User: The target is acyl carrier protein.
Target sequence: MSGQLAELNLEELREVVAKVLDIEAEELTDDADFVDDLEVDSLMALEVVVVLEKKYGVKIPESELKEFTCLSRAYELLQAKVQAR
Starting antibody Fv, numbered sequentially along each chain: VH: DVQLQESGPSLVKPSQTLSLTCSVTGDTDDNDMWSWIRKFPGNRLEYMGYVWYYEDTDYNPSLKSRISITRDTSKNQYYLDLNSVTTEDTATYYCANPLNGYWGQGTLVTVSA VL: DIVLTQSPATLSVTPGNSVSLSCRASQSVDLLLHWYQQKSHESPRLLIKFALALLSGIPSRFSGSGSGTDFTLSINSVETEDFGMYFCQQLLGLPDTFGGGTKLEIK

Computed backbone of the complex, before any changes:
């Protein structure tokens, strides 16, 4: 089962998300707001969703994107999904 | 601009391993996801899998026992190995990054005795 | 696997007229759907990402609409360079899948 062997690691998640957003990992702080602080728009969010779904073997419905406000919140939500699969 | 070029044999015998290379040149982005996709005679496209940062992979379950996708980031090269091929693996093979719309030119591989 | 059904299979049109191409998914893929054009002996070219977003460099006569299971690619005032195959791809995964294509040809 591809992607399911990857452990959810916060620093790895930071690097992956920062690469998709085309920003430095140092700019993607735990509590920086994706919309207000990092200017993530809906297209960028969908790119992140596709990458995360493939990497971790989970589904992130569009209705849940509102909950992904920052890296630490994304980590919590994604960790819950990995554990529930 | 980014350029993708597939390379490898155009003819492979049944039961052998099909090995292809994707060479990426130009102004590449570190967030790139590199996939292999094939187009069968009759225009059917099939997603084969991808490799991403830290060697993470995802494979089409229909190919899972036969496929390996790897990379060498120092050369900007991405590799497809497909084991135990049959004539049904005859197709045009593409490397692609579908998130940003870059596809290679494709290479036709014929599997024939 | 998520099946994408494209219709019509072939669409004949006189240049200058407008057309709509359909892609229907067997289950919701939200907005995770791409549209491609592929001309003879060329690689696929991404036109619309995530159902709605026109890629830079693609003419504004192309547009995408829809979400969930029903998606449309529209071409206003078809030009001669627009003839070829059009494919949709869903990126929800498990695995990604493509539609069977619509051939756009001159009438």
């Amino acid at each position: 089962m591809s992607g399911q062997l990857a452990e959810l690691n916060l620093e790895e998640l930071r690097e992956v998300v920062a690469k998709v957003l085309d920003i430095e990992a140092e700019e993607l702080t735990d509590d920086a707001d994706f919309v207000d602080d990092l200017e993530v728009d809906s297209l960028m969010a969908l790119e992140v969703v596709v990458v995360l779904e493939k990497k971790y073997g989970v589904k992130i419905p569009e209705s849940e994107l509102k909950e992904f406000t920052c890296l630490s919140r994304a980590y919590e939500l994604l960790q819950a999904k990995v554990q529930a699969r | 601009d980014v350029q993708l070029q597939e390379s490898g044999p155009s003819l492979v015998k049944p039961s052998q391993t099909l090995s292809l290379t994707c060479s990426v040149t130009g102004d590449t982005d570190d967030n790139d996801m590199w996939s292999w996709i094939r187009k069968f005679p009759g225009n059917r496209l099939e997603y084969m899998g991808y490799v991403w940062y830290y060697e993470d992979t995802d494979y089409n379950p229909s190919l899972k026992s036969r496929i390996s996708i790897t990379r060498d980031t120092s050369k900007n090269q991405y590799y497809l190995d497909l084991n135990s091929v049959t004539t049904e693996d005859t197709a045009t093979y593409y490397c692609a990054n579908p998130l940003n719309g870059y596809w290679g030119q494709g290479t036709l591989v014929t599997v024939s005795a | 696997d998520i099946v994408l059904t494209q219709s019509p299979a072939t669409l004949s049109v006189t240049p200058g007229n407008s057309v709509s191409l359909s892609c229907r998914a067997s289950q919701s893929v939200d907005l995770l759907l791409h549209w491609y054009q592929q001309k003879s002996h060329e690689s696929p070219r991404l036109l619309i990402k995530f159902a709605l977003a026109l890629l830079s460099g693609i003419p504004s006569r192309f547009s995408g609409s829809g979400s969930g299971t029903d998606f449309t690619l529209s071409i206003n005032s078809v030009e001669t360079e627009d003839f070829g195959m059009y494919f949709c791809q869903q990126l929800l995964g498990l695995p990604d899948t493509f539609g069977g294509g619509t051939k756009l040809e001159i009438k």

Reply: All structures and changes in binding described here are computational predictions, with no measurement to confirm them.

User: Writing H: and L: for the binder's heavy and light chains, and no prefix for the target, what does H:D58N do?

Reply: Predicted affinity is about the same. In CDR-H2, the aspartate only grazes K54, while the asparagine hydrogen bonds to its backbone. That bond brings no clear advantage, so the starting design remains the current lead.

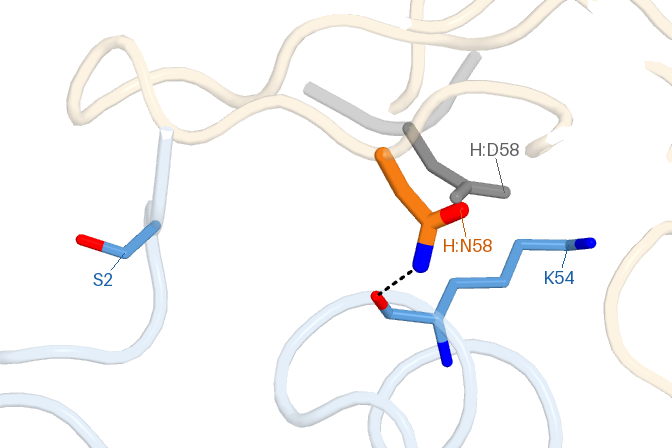
H:D58N near target S2 and K54, with the old side chain gray, the new one orange and target residues blue. In every panel, a dashed line is a polar contact in that particular model; the text goes by what most predictions agree on, which may be fewer bonds.

User: What about H:W52F?

Reply: The modelled interaction gets stronger, and this variant becomes the current lead. The CDR-H2 tryptophan lies against V51 and K55, whereas phenylalanine lies against K54 and K55. The backbone of L:L91 gains a hydrogen bond to K54, though H:L99 loses contact with V50. The smaller ring may fit better along the hydrocarbon stems of the two lysines.

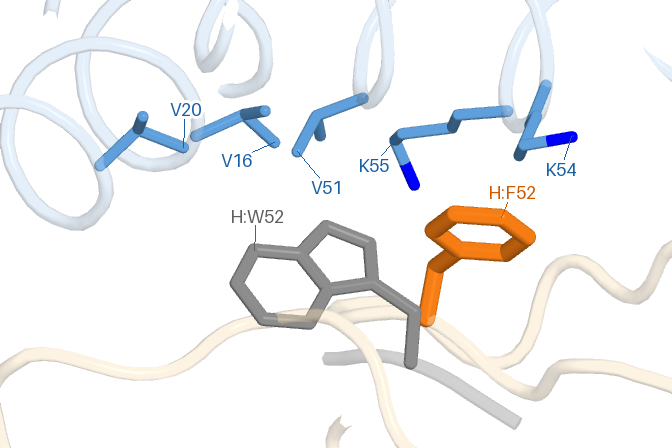
H:W52F with target V51, K54 and K55.

User: How do H:Y54R and L:F50Y fare together?

Reply: They underperform in silico and are dropped. Arginine keeps the CDR-H2 contact with E12 and adds salt bridges to E12 and E15. In CDR-L2, tyrosine retains L46 and E47 but loses the phenylalanine's contacts with L43 and V50. The L:L91 bond to K54 also goes. Poorer hydrophobic packing may outweigh the new charge pairs, but the two effects are not separated.

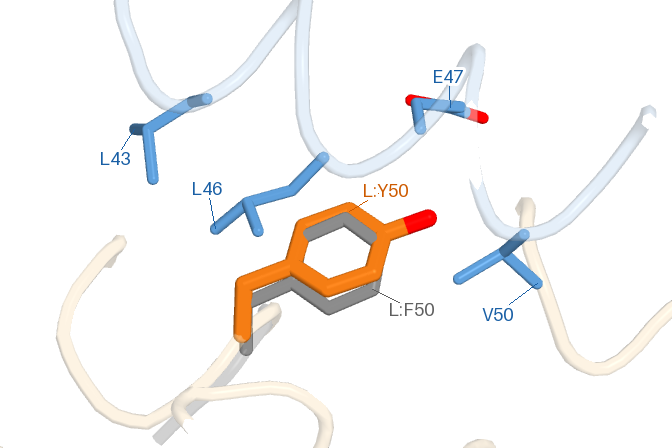
L:F50Y with target L43, L46, E47 and V50.

User: And H:D30Y with L:G93S?

Reply: Predicted affinity falls, so the current lead stays. In CDR-H1, tyrosine merely brushes K19, as aspartate does. In CDR-L3, serine swaps the glycine's faint contact with K54 for one with K59. Elsewhere, H:L99 regains V50 and L:L94 meets K54, while H:D56 stops resting against K55. These small shifts do not explain the decline.

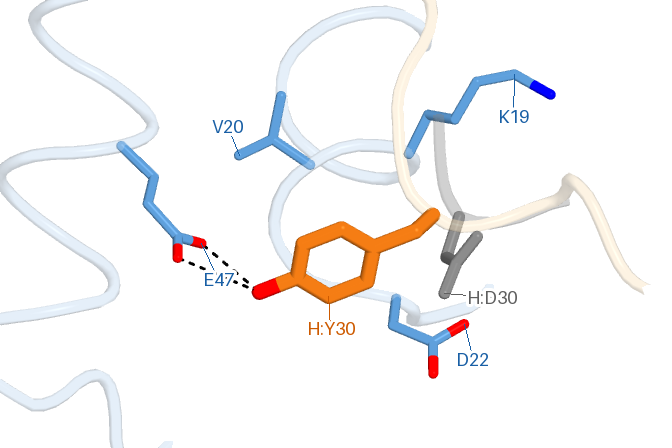
H:D30Y near target K19, V20 and D22.

User: What happens with H:Y50T and L:F50Y?

Reply: The predicted effect is strongly negative, and the pair is discarded. In the current lead, H:Y50 of CDR-H2 leans on K54 and L:F50 covers L43, L46, E47 and V50. The variant cannot be placed reliably, so its contacts are unknown. Threonine may be too short to reach K54, although L:F50Y could contribute to the loss.

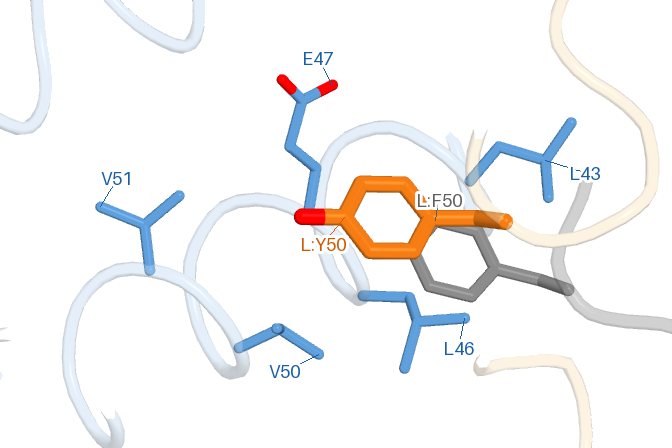
L:F50Y with target L43, L46, E47, V50 and V51.

User: What does H:D56F do?

Reply: The modelled interaction gets weaker, and the aspartate stays. This CDR-H2 residue forms a salt bridge with K55 while sitting near the like-charged E12. Phenylalanine removes that repulsion and touches L5, A6 and K55, but gives up the salt bridge. Hydrogen bonds from the H:Y53 backbone to K55 and the L:L91 backbone to K54 also disappear. The added packing apparently cannot repay these polar losses.

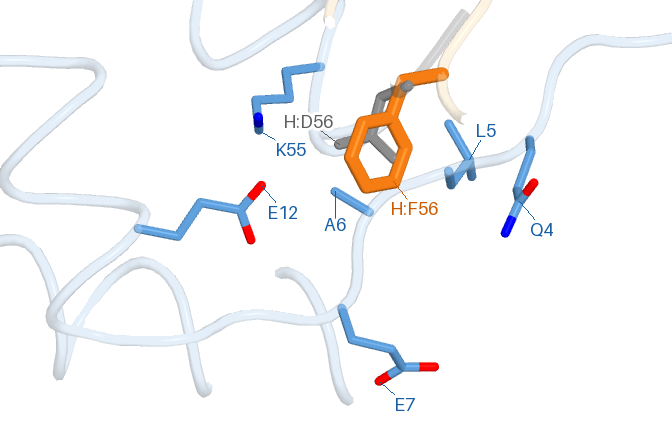
H:D56F with target L5, A6, E12 and K55.

User: And H:D56W?

Reply: This variant underperforms in silico and is set aside. Tryptophan reaches Q4, L5 and A6 but leaves K55 altogether, and H:F52 loses its contact with K54. Both aromatic replacements sacrifice the K55 salt bridge, which suggests that the charge pair is worth more here than extra surface against the target's N-terminal loop.

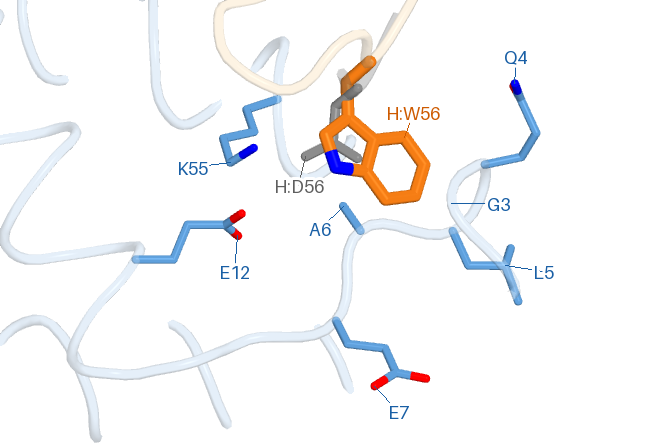
H:D56W with target Q4, L5, A6 and K55.

User: How about H:D58E with L:L91P?

Reply: Predicted affinity falls sharply, and neither is kept. Glutamate makes no lasting contact where aspartate grazes K54. In CDR-L3, proline still touches V50, but the leucine's backbone hydrogen bond to K54 is gone, as is the H:F52 contact with that lysine. Proline restricts the backbone and may distort the loop, though its share of the loss is unknown.

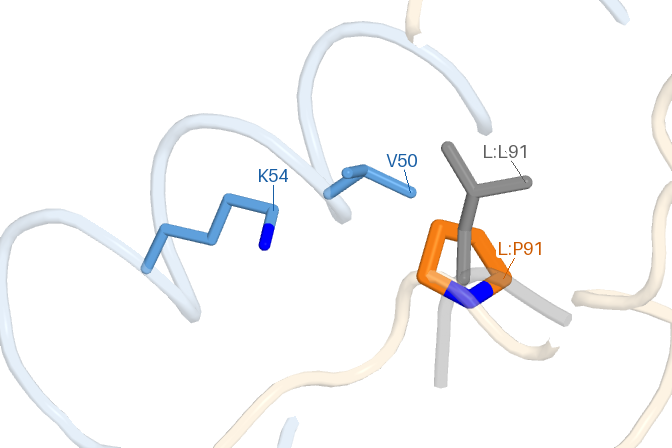
L:L91P with target V50 and K54.

User: What comes of H:D30S with L:L92H?

Reply: The pair outperforms in silico and joins H:W52F in the current lead. Serine gives up the aspartate's marginal contact with K19. In CDR-L3, histidine replaces the leucine's backbone hydrogen bond to K59 with a hydrogen bond to E53, and rests against K59. H:L99 also regains V50. A polar ring plausibly suits this charged spot, but neither substitution is assessed alone.

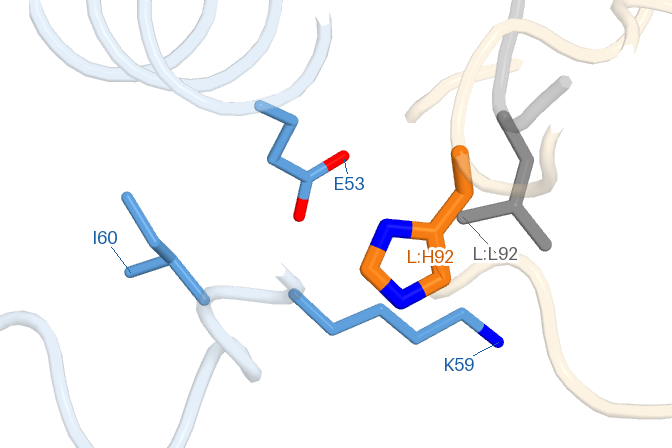
L:L92H with target E53, K59 and I60.

User: What does L:D96N do?

Reply: The modelled interaction gets much weaker, so the aspartate is retained. Its salt bridge from CDR-L3 to K54 becomes a neutral hydrogen bond. Asparagine is almost the same size and shape, which points to the negative charge as the feature that matters.

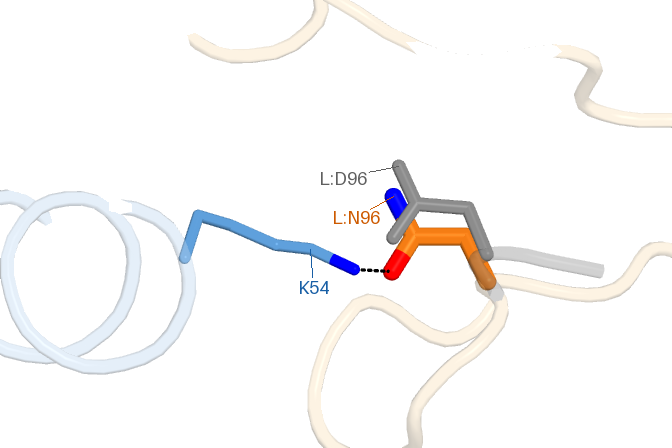
L:D96N with target K54.

User: And L:L31P?

Reply: The predicted effect is negative, leaving the current lead unchanged. Proline preserves the leucine's CDR-L1 contact with L46 and adds one with E62. However, neighbouring L:D30 loses both its packing against E62 and its hydrogen bond to that residue's backbone. The rigid proline may bend the loop unfavorably.

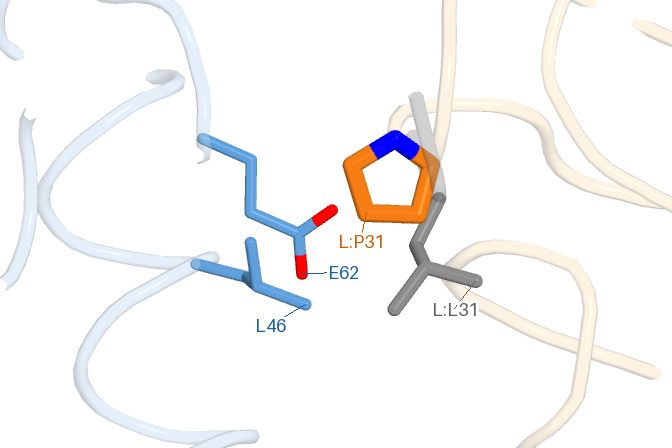
L:L31P with target L46 and E62.

User: What about L:K49G with L:F50W?

Reply: Predicted affinity drops steeply, and both are discarded. The framework lysine touches L43 and E47 and forms a salt bridge with E47, all of which glycine loses. Tryptophan reaches the same residues as phenylalanine: L43, L46, E47 and V50. The missing lysine is the more visible explanation, though a cost from the larger ring cannot be excluded.

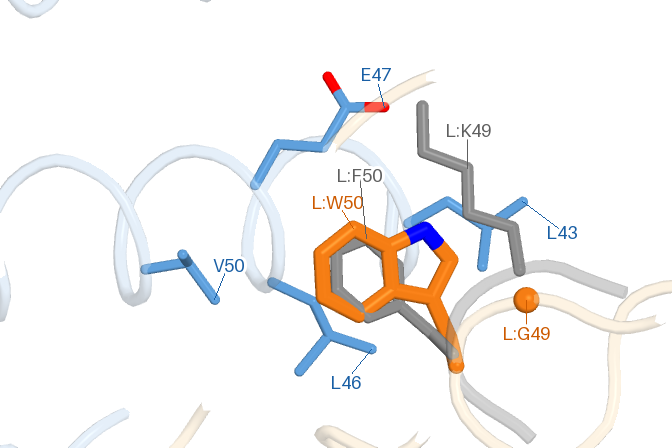
L:K49G and L:F50W with target L43, L46, E47 and V50.

User: How do H:Y54D and L:D30N fare?

Reply: The predicted effect is roughly neutral, so the current lead stands. Tyrosine rests on E12 and hydrogen bonds to E15, whereas aspartate forms a salt bridge with K55 but sits near the like-charged E12. In CDR-L1, asparagine still touches E62, shedding both the repulsion and the hydrogen bond to its backbone. The gains and losses may simply cancel.

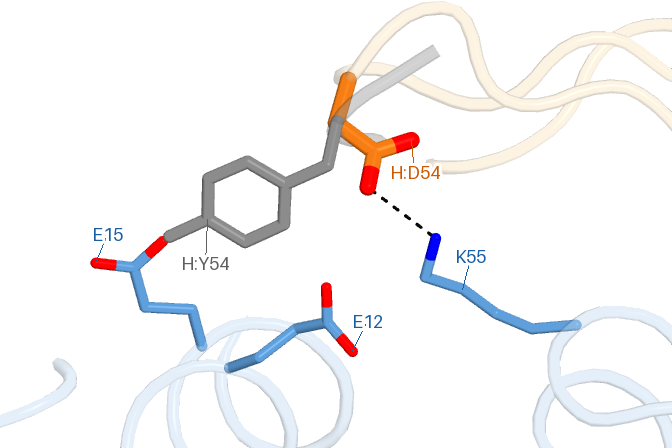
H:Y54D with target E12, E15 and K55.

User: What happens with H:F52T and L:L91F?

Reply: The variant underperforms badly in silico and is dropped. Threonine touches G57 instead of K55, while the new phenylalanine keeps the leucine's contact with V50. The binder shifts on the target, with H:D32 moving from K19 to K55 and H:Y54 leaving E12. Either removing the heavy-chain ring or adding bulk beside V50 could cause this rearrangement.

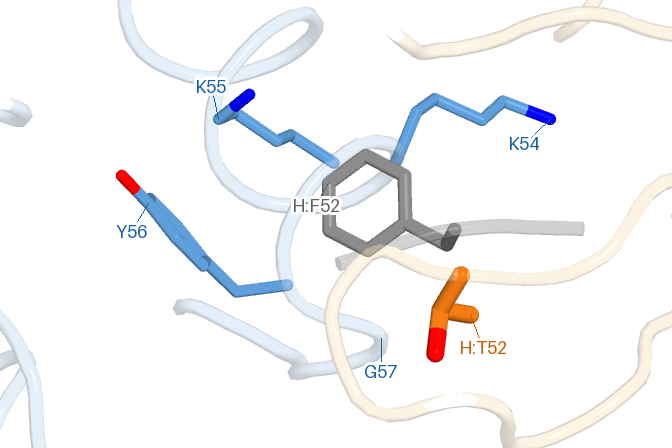
H:F52T with target K54, K55 and G57, with the old binder laid onto the new pose.

User: And H:T57S with H:D58N?

Reply: Predicted affinity rises, and both enter the current lead. Threonine has no persistent target contact, but serine hydrogen bonds to the backbone of Q4, including through its own backbone. Asparagine rests on L5, where aspartate only grazes K54. CDR-H2 thus engages the target's N-terminal loop. H:D58N alone makes no predicted difference in the starting design, so the gain may depend on the pairing or on the substitutions adopted since.

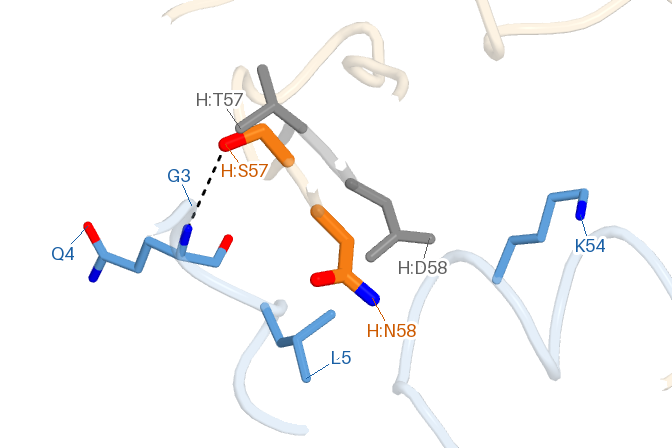
H:T57S and H:D58N with target G3, Q4, L5 and K54.

User: What do H:Y50R and L:L32Y do?

Reply: The modelled interaction becomes far weaker, and neither is carried forward. Arginine still touches K54, but loses the tyrosine's hydrogen bond to its backbone and brings a positive charge close to it. In CDR-L1, tyrosine adds V49 to the leucine's contacts with L46 and V50. H:S57 also loses its backbone pairing with Q4. Repulsion from K54 is a plausible cause, although the bulkier light-chain residue may contribute.

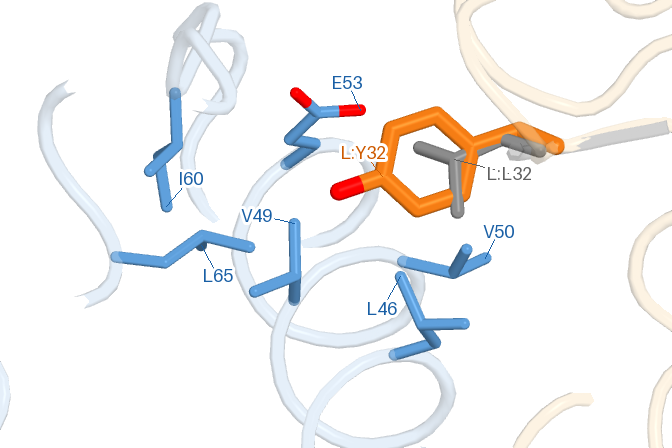
L:L32Y with target L46, V49 and V50.

User: What about L:D96Q?

Reply: The predicted effect is severely negative, so the aspartate stays. Glutamine cannot form its salt bridge with K54, and no dependable binding arrangement emerges from which to read new contacts. Together with L:D96N, this suggests that a neutral amide of either length cannot replace the charge.

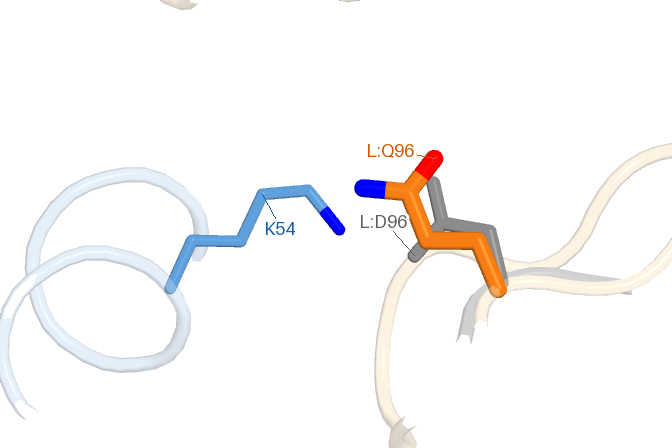
L:D96Q near target K54, with the variant laid onto the earlier design's pose.

User: And H:Y54S with H:S57T?

Reply: Predicted affinity hardly moves, and the current lead is kept. Serine trades the tyrosine's contacts with E12 and E15 for a hydrogen bond to K55. The restored threonine makes the same bonds to Q4 as H:S57, so these do not require serine. H:N58 takes over from H:Y50 in bonding to the K54 backbone. Both substituted positions appear to have some latitude.

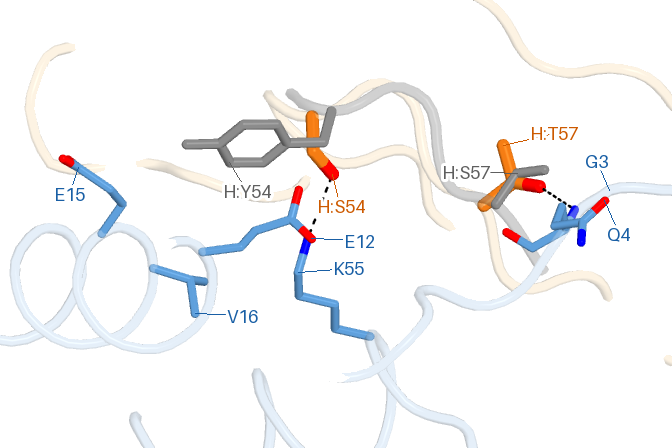
H:Y54S and H:S57T with target Q4, E12, E15 and K55.

User: Which design is best overall, and what does this target want from a binder?

Reply: The best carries H:D30S, H:W52F, H:T57S, H:D58N and L:L92H. It far outperforms the starting design in silico, and its interface is modelled with confidence.
Its sequence is: VH: DVQLQESGPSLVKPSQTLSLTCSVTGDTDSNDMWSWIRKFPGNRLEYMGYVFYYEDSNYNPSLKSRISITRDTSKNQYYLDLNSVTTEDTATYYCANPLNGYWGQGTLVTVSA VL: DIVLTQSPATLSVTPGNSVSLSCRASQSVDLLLHWYQQKSHESPRLLIKFALALLSGIPSRFSGSGSGTDFTLSINSVETEDFGMYFCQQLHGLPDTFGGGTKLEIK

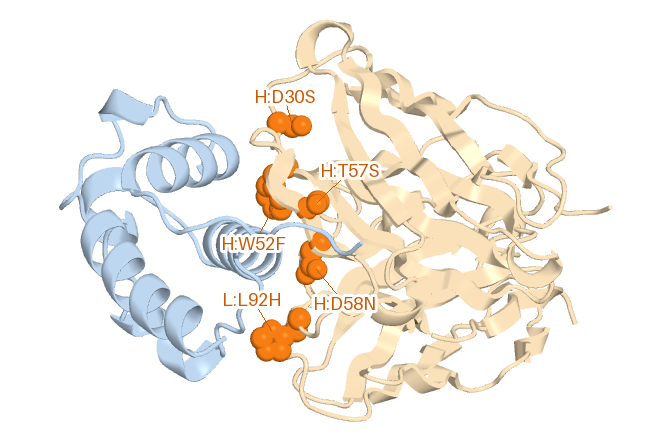
The final complex, with the target pale blue, the binder pale orange and side chains that differ from the start shown as orange spheres.

The predictions favor opposite charges facing the target's helical K54, K55 and E47. The clearest case is L:D96 against K54, followed by H:D56 against K55. L:K49 against E47 also looks valuable, though it is only changed in a pair.

They also favor hydrophobic cover for L43, L46 and V50, supplied by L:F50, L:L31, L:L32, L:L91 and H:L99, and aromatic rings along the two lysines, supplied by H:Y50 and H:F52. Phenylalanine is preferred to tryptophan at H:52. At the edges, the favored design has a histidine at L:92 bonding to E53, and small polar residues at H:57 and H:58 meeting Q4 and L5. H:54 appears to tolerate short polar side chains.

The predictions argue against neutralizing L:D96, putting aromatics at H:56 or placing proline at L:31. With less certainty, because the substitutions come in pairs, they also discourage proline at L:91, a positive charge beside K54, loss of the rings at H:50 and H:52, and larger side chains over the hydrophobic patch.